The target is a helix-turn-helix protein from Bacteroidota, possibly just one domain of it.

Target sequence: MQIEILTKEELQRFKFELIEEIKQTIRTDETVTNKQFLRSSEVRKLLKISSGTLQNLRIKGILPYEKIGGIFYYAHADIEQLLGEIGNS

Starting antibody Fv, with heavy (HC) and light (LC) chains each numbered sequentially: VH: EVQLVESGGGLMRPGGSLKLSCAASGFTFSSYSMSWVRQTPEKRLEWVAYIGYLGISTYYADTEKGRFTISRDNAKNTLYLQLSSLKIEDTAMYYCVRRNSSGKGFYYWGQGTSVTVSS VL: DIKMTQSPSSMYASLGERVTFTCKASQDIIIFLSWFQQRPGKSPKTLIYRASKLADGVPSRFSGSGSGQDYSLTISSLEYEDMGVYFCLQNYIYLFTFGGGTKLELK

A model of the two together, with the target as the first chain:
């Protein structure tokens, strides 16, 4: 059995490829919403992604979230930053 | 170090127009959504406008009724607010504010630029 | 619009005293409330975000709590530099709205 260790470079490549697919699907680099904090269903609709894809973004640490009362919330600013591929401070 | 420097304020008559600027430095400006917030002479804070990091998404407070236009020039690291049809109640200190990621909201504030509208 | 109501509008307190300010939203904002401090002649400074998280460089004597519609800011032991006006903000949904402020003055 081989221990599989995801390198920093491999995670960044995975992140880049996934984000490029999302950008191609939604056909924009900037999302539009009237909310600053979105629930999972709103994020899935905004990015046109499956619940499994959203779960991968959470588990791999690609999209930040806050869990409040069993509900996941996502900052719109974090989604914008992810689509821009530019690090936050 | 994050710096936000507002300019372009002044004394105006009602009905006039003014363009405020906010020069940004110490961070990658094109990565951040920005806002204008104003403080009235009574010291109340009022959110004025929001712009997304690409300049596509904009939102305005209802009190402006289409009189104000927020814009940005990412090549010049500058945020703008065009004030038109000025009213006496637009008298305020106008602050440039950077939104932070991770739900931190209105985190970094400039020093402000003063707008006075009087007859 | 979500209305934010702060109380008291002003208060006097002594050095070392524990003080608490309140902020009430007209509807549920989950935890998406920020607190700001404005010292005389200065810009607002972020103290607390998401109801209870301390901003960078903010002393641990500051704390925030609450959820839903009811929020509070506490200074555990008042210091001279804590004088000023304190504002809350809901940043859950556009149109963002501030509370009217609480002015804190030294006895």
């Amino acid at each position: 059995m081989q221990i599989e260790i995801l390198t920093k470079e491999e995670l960044q490549r995975f992140k880049f490829e996934l984000i490029e697919e999302i950008k191609q699907t939604i056909r924009t680099d900037e999302t539009v919403t009237n909310k600053q904090f979105l629930r999972s269903s709103e994020v899935r609709k905004l990015l046109k992604i499956s619940s499994g894809t959203l779960q991968n973004l959470r588990i791999k640490g690609i999209l930040p979230y806050e869990k409040i009362g069993g509900i996941f919330y996502y900052a719109h600013a974090d989604i914008e930053q992810l689509l821009g591929e530019i690090g936050n401070s | 170090e994050v710096q936000l420097v507002e300019s372009g304020g002044g004394l105006m008559r009602p009905g006039g127009s003014l363009k405020l600027s906010c020069a940004a430095s110490g961070f990658t400006f094109s990565s951040y959504s920005m806002s204008w917030v104003r403080q009235t002479p009574e010291k109340r804070l009022e959110w004025v406008a929001y712009i997304g990091y690409l300049g596509i998404s904009t939102y305005y407070a209802d009190t402006e009724k289409g009189r104000f236009t927020i814009s940005r020039d990412n090549a010049k690291n500058t945020l703008y607010l065009q004030l038109s049809s000025l009213k006496i109640e637009d008298t305020a200190m106008y602050y440039c504010v950077r939104r932070n990621s991770s739900g931190k909201g209105f985190y970094y504030w400039g020093q402000g630029t003063s707008v006075t509208v009087s007859s | 619009d979500i209305k934010m109501t702060q109380s008291p509008s002003s208060m006097y307190a002594s050095l070392g005293e524990r003080v608490t300010f309140t902020c009430k939203a007209s509807q549920d904002i989950i935890i998406f409330l920020s607190w700001f401090q404005q010292r005389p002649g200065k810009s607002p400074k972020t103290l607390i975000y998401r109801a209870s998280k301390l901003a960078d460089g903010v002393p641990s004597r500051f704390s925030g709590s609450g959820s839903g519609q009811d929020y509070s800011l506490t200074i555990s032991s008042l210091e001279y530099e804590d004088m000023g006006v304190y504002f809350c903000l809901q940043n859950y949904i556009y149109l963002f709205t501030f509370g009217g402020g609480t002015k804190l003055e030294l006895k």

No experiment stands behind what follows: the structures and binding outcomes are all computed predictions.

## Design 1: HC Tyr59 to Trp

The binding outlook for HC Tyr59 to Trp, in CDR-H2, was likely neutral. The mutation exchanged one aromatic ring for a larger one, but the antibody could not be placed reliably on the target with either, so there were no contacts to compare. The starting sequence remained the template, the best design so far and the base for the next mutation.

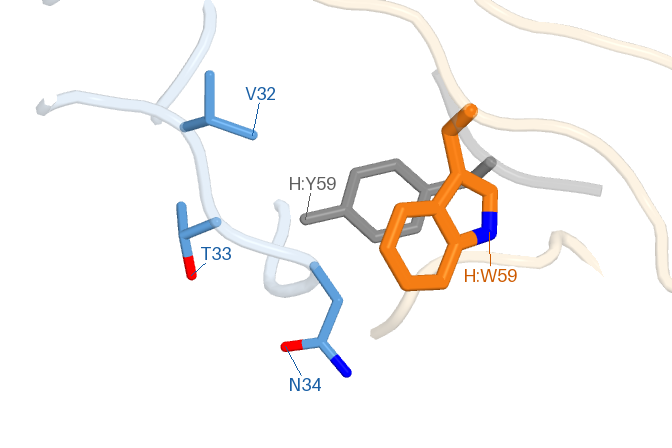
HC Tyr59 to Trp near target Val32, Thr33 and Asn34, with the old side chain in gray, the new one in orange and target residues in blue. Only one of the repeated predictions is pictured each time, with dashes for its possible hydrogen bonds; some don't hold up in repeat predictions, and the text doesn't count them.

## Design 2: HC Ser30 to Leu

Adding HC Ser30 to Leu was expected to make binding weaker. A small polar residue in CDR-H1 became a greasy one, but the binding position stayed uncertain and no contact could account for the decline. Serine was kept.

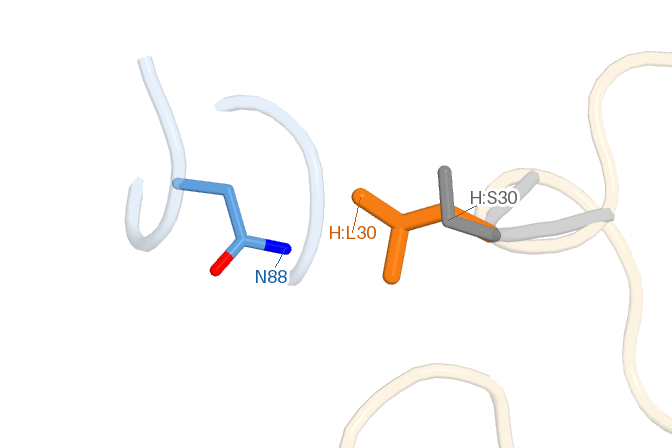
HC Ser30 to Leu near target Asn88, with the old binder overlaid on the new pose.

## Design 3: HC Gly55 to Asp

Incorporating HC Gly55 to Asp was predicted to reduce affinity. Aspartate brought a negative charge to CDR-H2 and allowed less backbone freedom than glycine. With still no dependable model of the complex, the cause was unclear, and the template did not change.

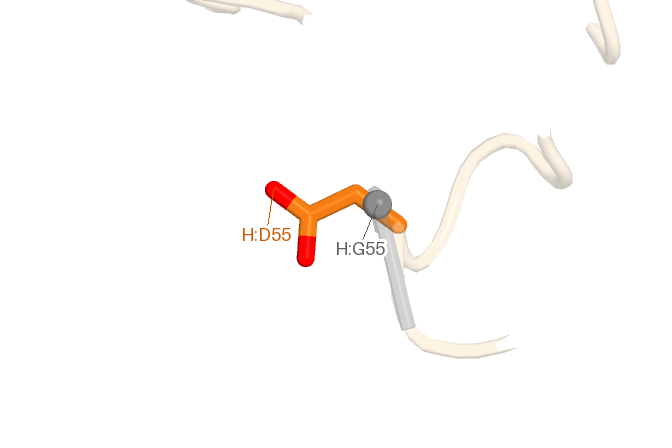
HC Gly55 to Asp, with the old binder overlaid on the new pose and no target residue near enough to draw.

## Design 4: HC Ile56 to Arg and LC Asn91 to Tyr

For HC Ile56 to Arg together with LC Asn91 to Tyr, the binding outlook was likely positive. The antibody now settled into a credible position. In CDR-H2, HC Arg56 lay against target Glu85 and hydrogen-bonded with it, both through its own backbone and to the glutamate's backbone. In CDR-L3, LC Tyr91 rested against target Phe37.

Both pairings made chemical sense: a long, basic side chain beside an acidic residue, and one aromatic ring against another. Since the mutations arrived together, neither could take the credit alone. Both went into the new template.

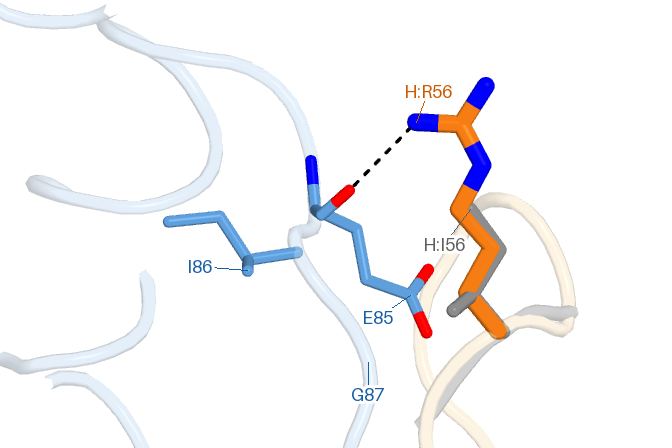
HC Ile56 to Arg near target Glu85, Ile86 and Gly87, with the old binder overlaid on the new pose.

## Design 5: HC Gly103 to Val

With HC Gly103 to Val added, predicted binding was about the same. The CDR-H3 glycine had only grazed target Phe37, whereas valine pressed against both Phe37 and Glu66. Elsewhere, HC Ser57 lost its hydrogen bonds to target Glu85 and the Gly87 backbone, and the backbone of LC Tyr94 lost its bond to target Asn34. The extra packing may have been offset by those losses. Glycine stayed.

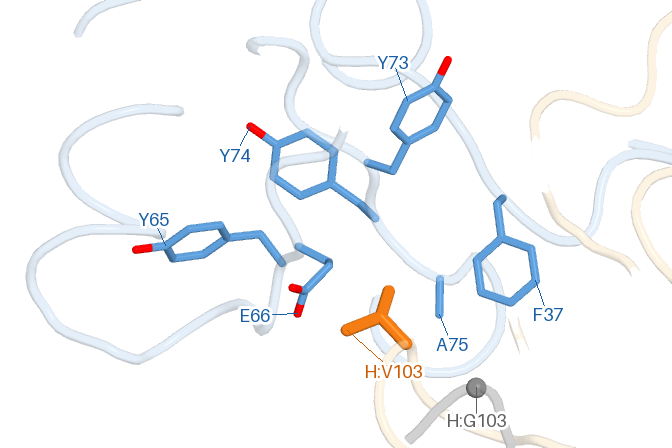
HC Gly103 to Val among target residues including Phe37, Glu66 and Tyr73.

## Design 6: HC Tyr53 to Ala

Incorporating HC Tyr53 to Ala lowered the predicted affinity. This CDR-H2 tyrosine had nestled against target Glu80, Gln81 and Glu85, hydrogen-bonding to the backbones of both glutamates and using its own backbone for another bond to Glu85. Alanine only brushed Glu85.

HC Leu54 gained contact with target Gly84, but HC Arg56 and Ser57 lost hydrogen bonds around target Glu85 and Gly87. In this arrangement, the tyrosine seemed to support its whole loop. The template kept it.

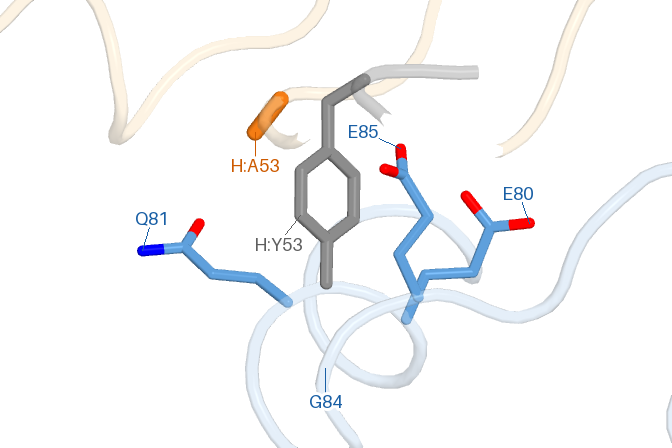
HC Tyr53 to Ala beside target Glu80, Gln81, Gly84 and Glu85.

## Design 7: LC Ile93 to Leu

LC Ile93 to Leu, in CDR-L3, had a favorable predicted effect on binding. Both side chains sat against target Asn34 and Lys35, but with leucine the backbone also hydrogen-bonded to target Gln36. The backbone of LC Tyr91 did likewise, LC Tyr94 gained contact with target Lys35, and HC Ser57 found a hydrogen bond to target Glu80. The bonds from HC Ser57 to the target Gly87 backbone and from the LC Tyr94 backbone to target Asn34 disappeared.

Isoleucine branches right next to the backbone, and leucine one carbon farther out. That extra room may have let CDR-L3 lie more snugly along the target loop. This design became the template.

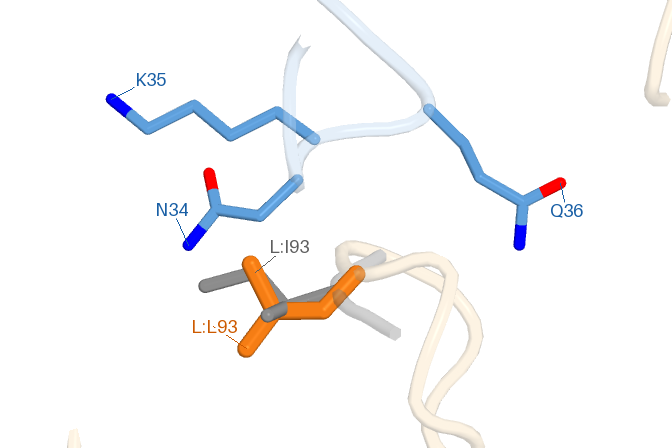
LC Ile93 to Leu beside target Asn34, Lys35 and Gln36.

## Design 8: HC Tyr53 to Ala

Adding HC Tyr53 to Ala to the updated template was expected to make binding tighter. The mutation was the same as in Design 6, but its setting had changed. The tyrosine now only leaned on target Gln81 and made a backbone hydrogen bond to Glu85. Alanine retained just a light touch on Gln81.

The ring had less to lose this time, which plausibly made it dispensable, although the contacts did not explain why removing it helped. A mutation's value can depend on the rest of the binder. Alanine was carried forward in the new template.

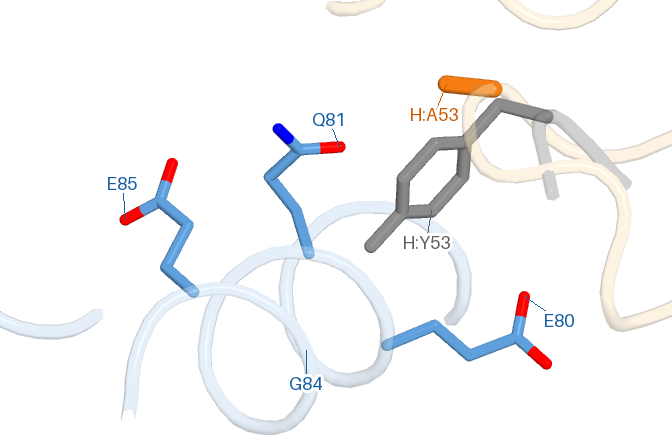
HC Tyr53 to Ala in the updated template, beside target Glu80, Gln81, Gly84 and Glu85.

## Design 9: HC Ser57 to Thr

Incorporating HC Ser57 to Thr left the predicted affinity essentially unaltered. Both residues offered a hydroxyl from CDR-H2, and both hydrogen-bonded to target Glu80. The extra methyl group apparently neither helped nor hindered, and serine remained.

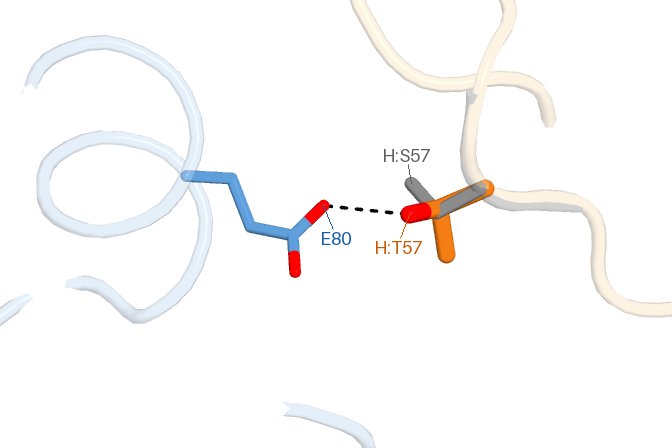
HC Ser57 to Thr beside target Glu80.

## Design 10: HC Tyr59 to Arg and LC Tyr91 to Phe

The predicted binding outlook for HC Tyr59 to Arg with LC Tyr91 to Phe was strongly negative. HC Tyr59 had hydrogen-bonded to the backbone of target Thr33, while arginine merely skimmed Thr33, His76 and Glu80. LC Phe91 preserved both the contact with target Phe37 and the backbone bond to Gln36. HC Arg56 gained a bond to the target Gly84 backbone.

The lost Thr33 bond was the most visible suspect, but this pair could not separate the two mutations' effects. Neither was kept.

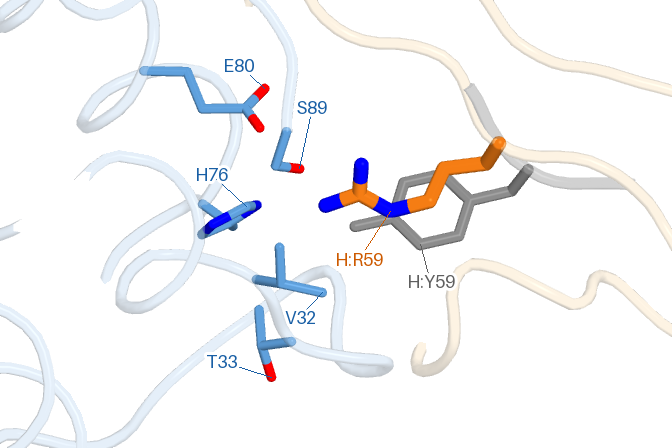
HC Tyr59 to Arg among target residues including Thr33, His76 and Glu80.

## Design 11: LC Phe32 to Val

Adding LC Phe32 to Val was expected to make binding much weaker. The CDR-L1 phenylalanine had lain against target Phe37 and Ile68, a hydrophobic patch on the target's strands. With valine, the antibody no longer had a trustworthy position at all. Valine is hydrophobic too, but it was probably too short to cover both residues. Phenylalanine stayed.

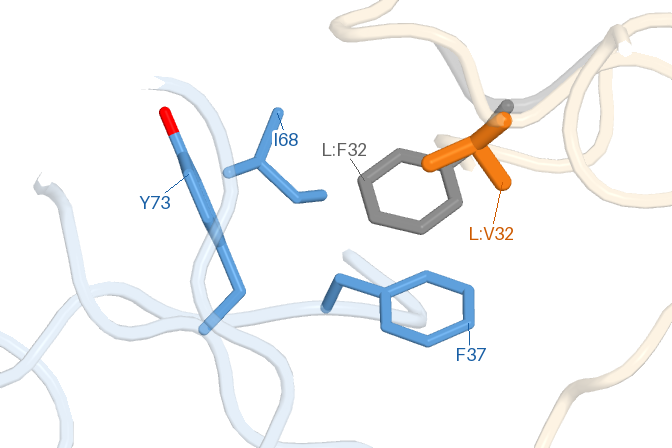
LC Phe32 to Val near target Phe37, Ile68 and Tyr73.

## Design 12: HC Gly103 to Ser and LC Leu93 to Ile

Incorporating HC Gly103 to Ser and LC Leu93 to Ile sharply reduced the predicted affinity. Serine met target Glu66, where glycine had just grazed Phe37. LC Ile93 still touched target Asn34 but gave up the Lys35 contact and the backbone bond to Gln36. LC Tyr91 lost its backbone bond to Gln36 as well, and LC Tyr94 slipped off target Thr33 and Lys35 while gaining a bond to Gln36.

Much of this reversed Design 7, which pointed toward the isoleucine, though a contribution from the serine could not be excluded. The template was unchanged.

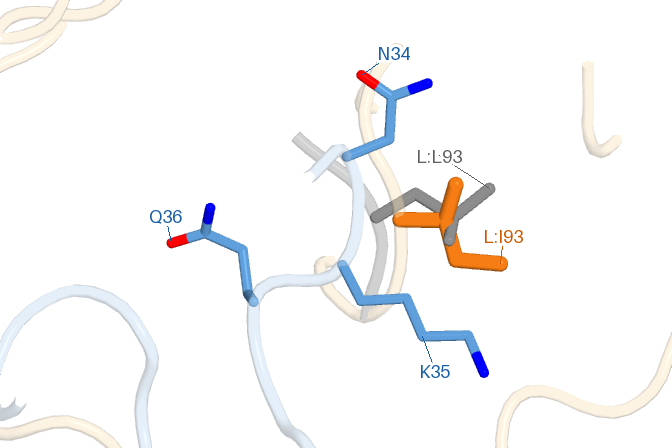
LC Leu93 to Ile beside target Asn34, Lys35 and Gln36.

## Design 13: LC Tyr92 to Phe and LC Tyr94 to Arg

For LC Tyr92 to Phe plus LC Tyr94 to Arg, predicted binding was far poorer. LC Tyr92 had rested on target Lys35 and Phe37 and paired backbone to backbone with Gln36. LC Tyr94 had stretched along target Thr33 through Gln36, paired with the Asn34 backbone, and both touched and hydrogen-bonded to His76.

After the mutations, the complex could not be modelled with confidence. Replacing a flat ring with a flexible, charged chain was the more drastic change, but the blame could not be divided. Both tyrosines were retained.

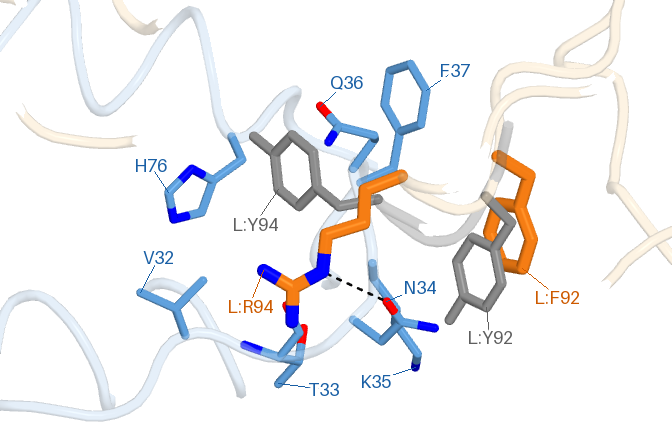
LC Tyr94 to Arg and LC Tyr92 to Phe near target Val32 through Phe37 and His76.

## Design 14: HC Tyr59 to Gln

Adding HC Tyr59 to Gln was expected to weaken binding. Glutamine made only glancing contact with target Thr33, and tyrosine's hydrogen bond to that backbone was lost. Like arginine in Design 10, it was capable of hydrogen bonding yet did not replace the bond, perhaps because a rigid ring held the donor in place better. The neutral tryptophan result had come before there was a reliable pose, so it said little about this contact. Tyrosine stayed.

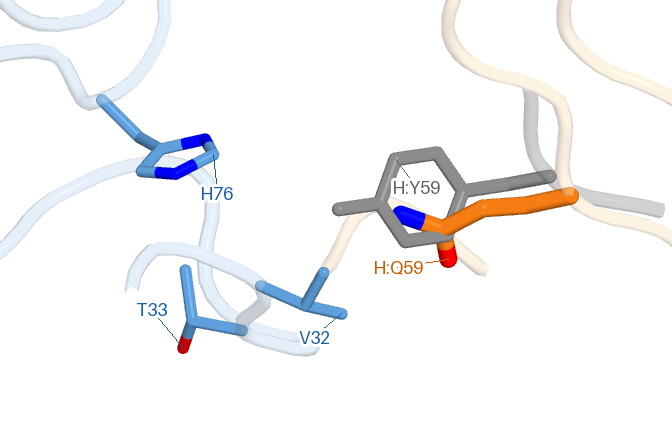
HC Tyr59 to Gln near target Val32, Thr33 and His76.

## Design 15: LC Tyr94 to Phe

Incorporating LC Tyr94 to Phe caused a large drop in predicted affinity. Phenylalanine still covered target Thr33 through Gln36 and His76, and the backbone pairing with Asn34 survived. Only the hydrogen bond to His76 vanished, along with the hydroxyl. That bond therefore appeared to be an important anchor, and its loss may also have contributed in Design 13. The mutation was dropped.

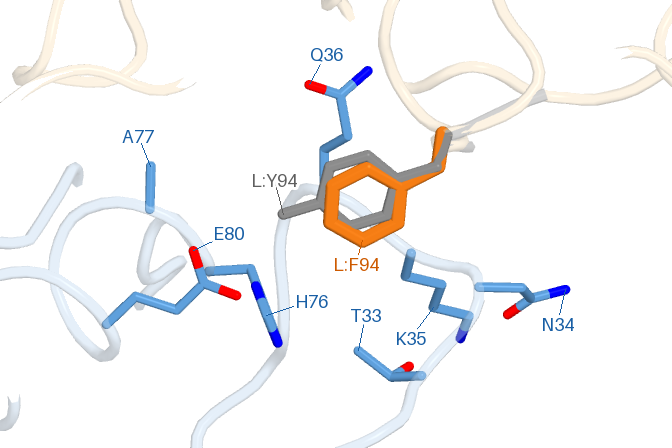
LC Tyr94 to Phe among target residues including Thr33 through Gln36 and His76.

## What the predictions favor

The best overall was Design 8, carrying HC Tyr53 to Ala, HC Ile56 to Arg, LC Asn91 to Tyr and LC Ile93 to Leu. It was predicted to bind far better than the starting antibody, with moderate confidence in the modelled interface.

Final sequence: VH: EVQLVESGGGLMRPGGSLKLSCAASGFTFSSYSMSWVRQTPEKRLEWVAYIGALGRSTYYADTEKGRFTISRDNAKNTLYLQLSSLKIEDTAMYYCVRRNSSGKGFYYWGQGTSVTVSS VL: DIKMTQSPSSMYASLGERVTFTCKASQDIIIFLSWFQQRPGKSPKTLIYRASKLADGVPSRFSGSGSGQDYSLTISSLEYEDMGVYFCLQYYLYLFTFGGGTKLELK

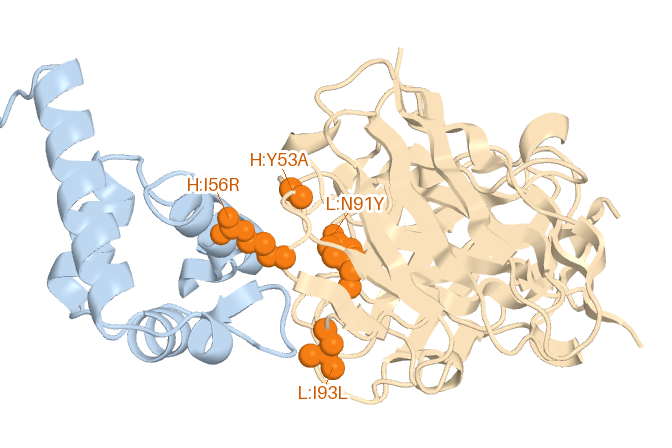
The final complex, with the target in pale blue, the binder in pale orange and side chains that differ from the start as orange spheres.

The predictions favored a CDR-L3 lying along target Thr33 to Phe37, held by backbone hydrogen bonds to Asn34 and Gln36. That meant an aromatic ring at LC 91, leucine at LC 93, and tyrosine at LC 94 to bond with target His76. LC Tyr92 belonged to the same stretch but was never changed alone. Beside it, the target's hydrophobic patch suited a large ring at LC 32, with LC Ile30 and Ile31 also covering target Ile68. LC Arg50 formed a salt bridge with target Glu66 and HC Arg99 a hydrogen bond to target Gln36, though neither was varied.

In CDR-H2, the models favored tyrosine at HC 59 for the target Thr33 backbone and accepted serine or threonine at HC 57 for target Glu80. Alanine was preferred at HC 53 only once LC Leu93 was present. HC Arg56 had no notable contact in the final model, and a side chain at HC 103 brought no evident gain. The changes to avoid were shrinking LC Phe32, branching next to the backbone at LC 93, removing the LC Tyr94 hydroxyl, and trading HC Tyr59 for a flexible polar side chain.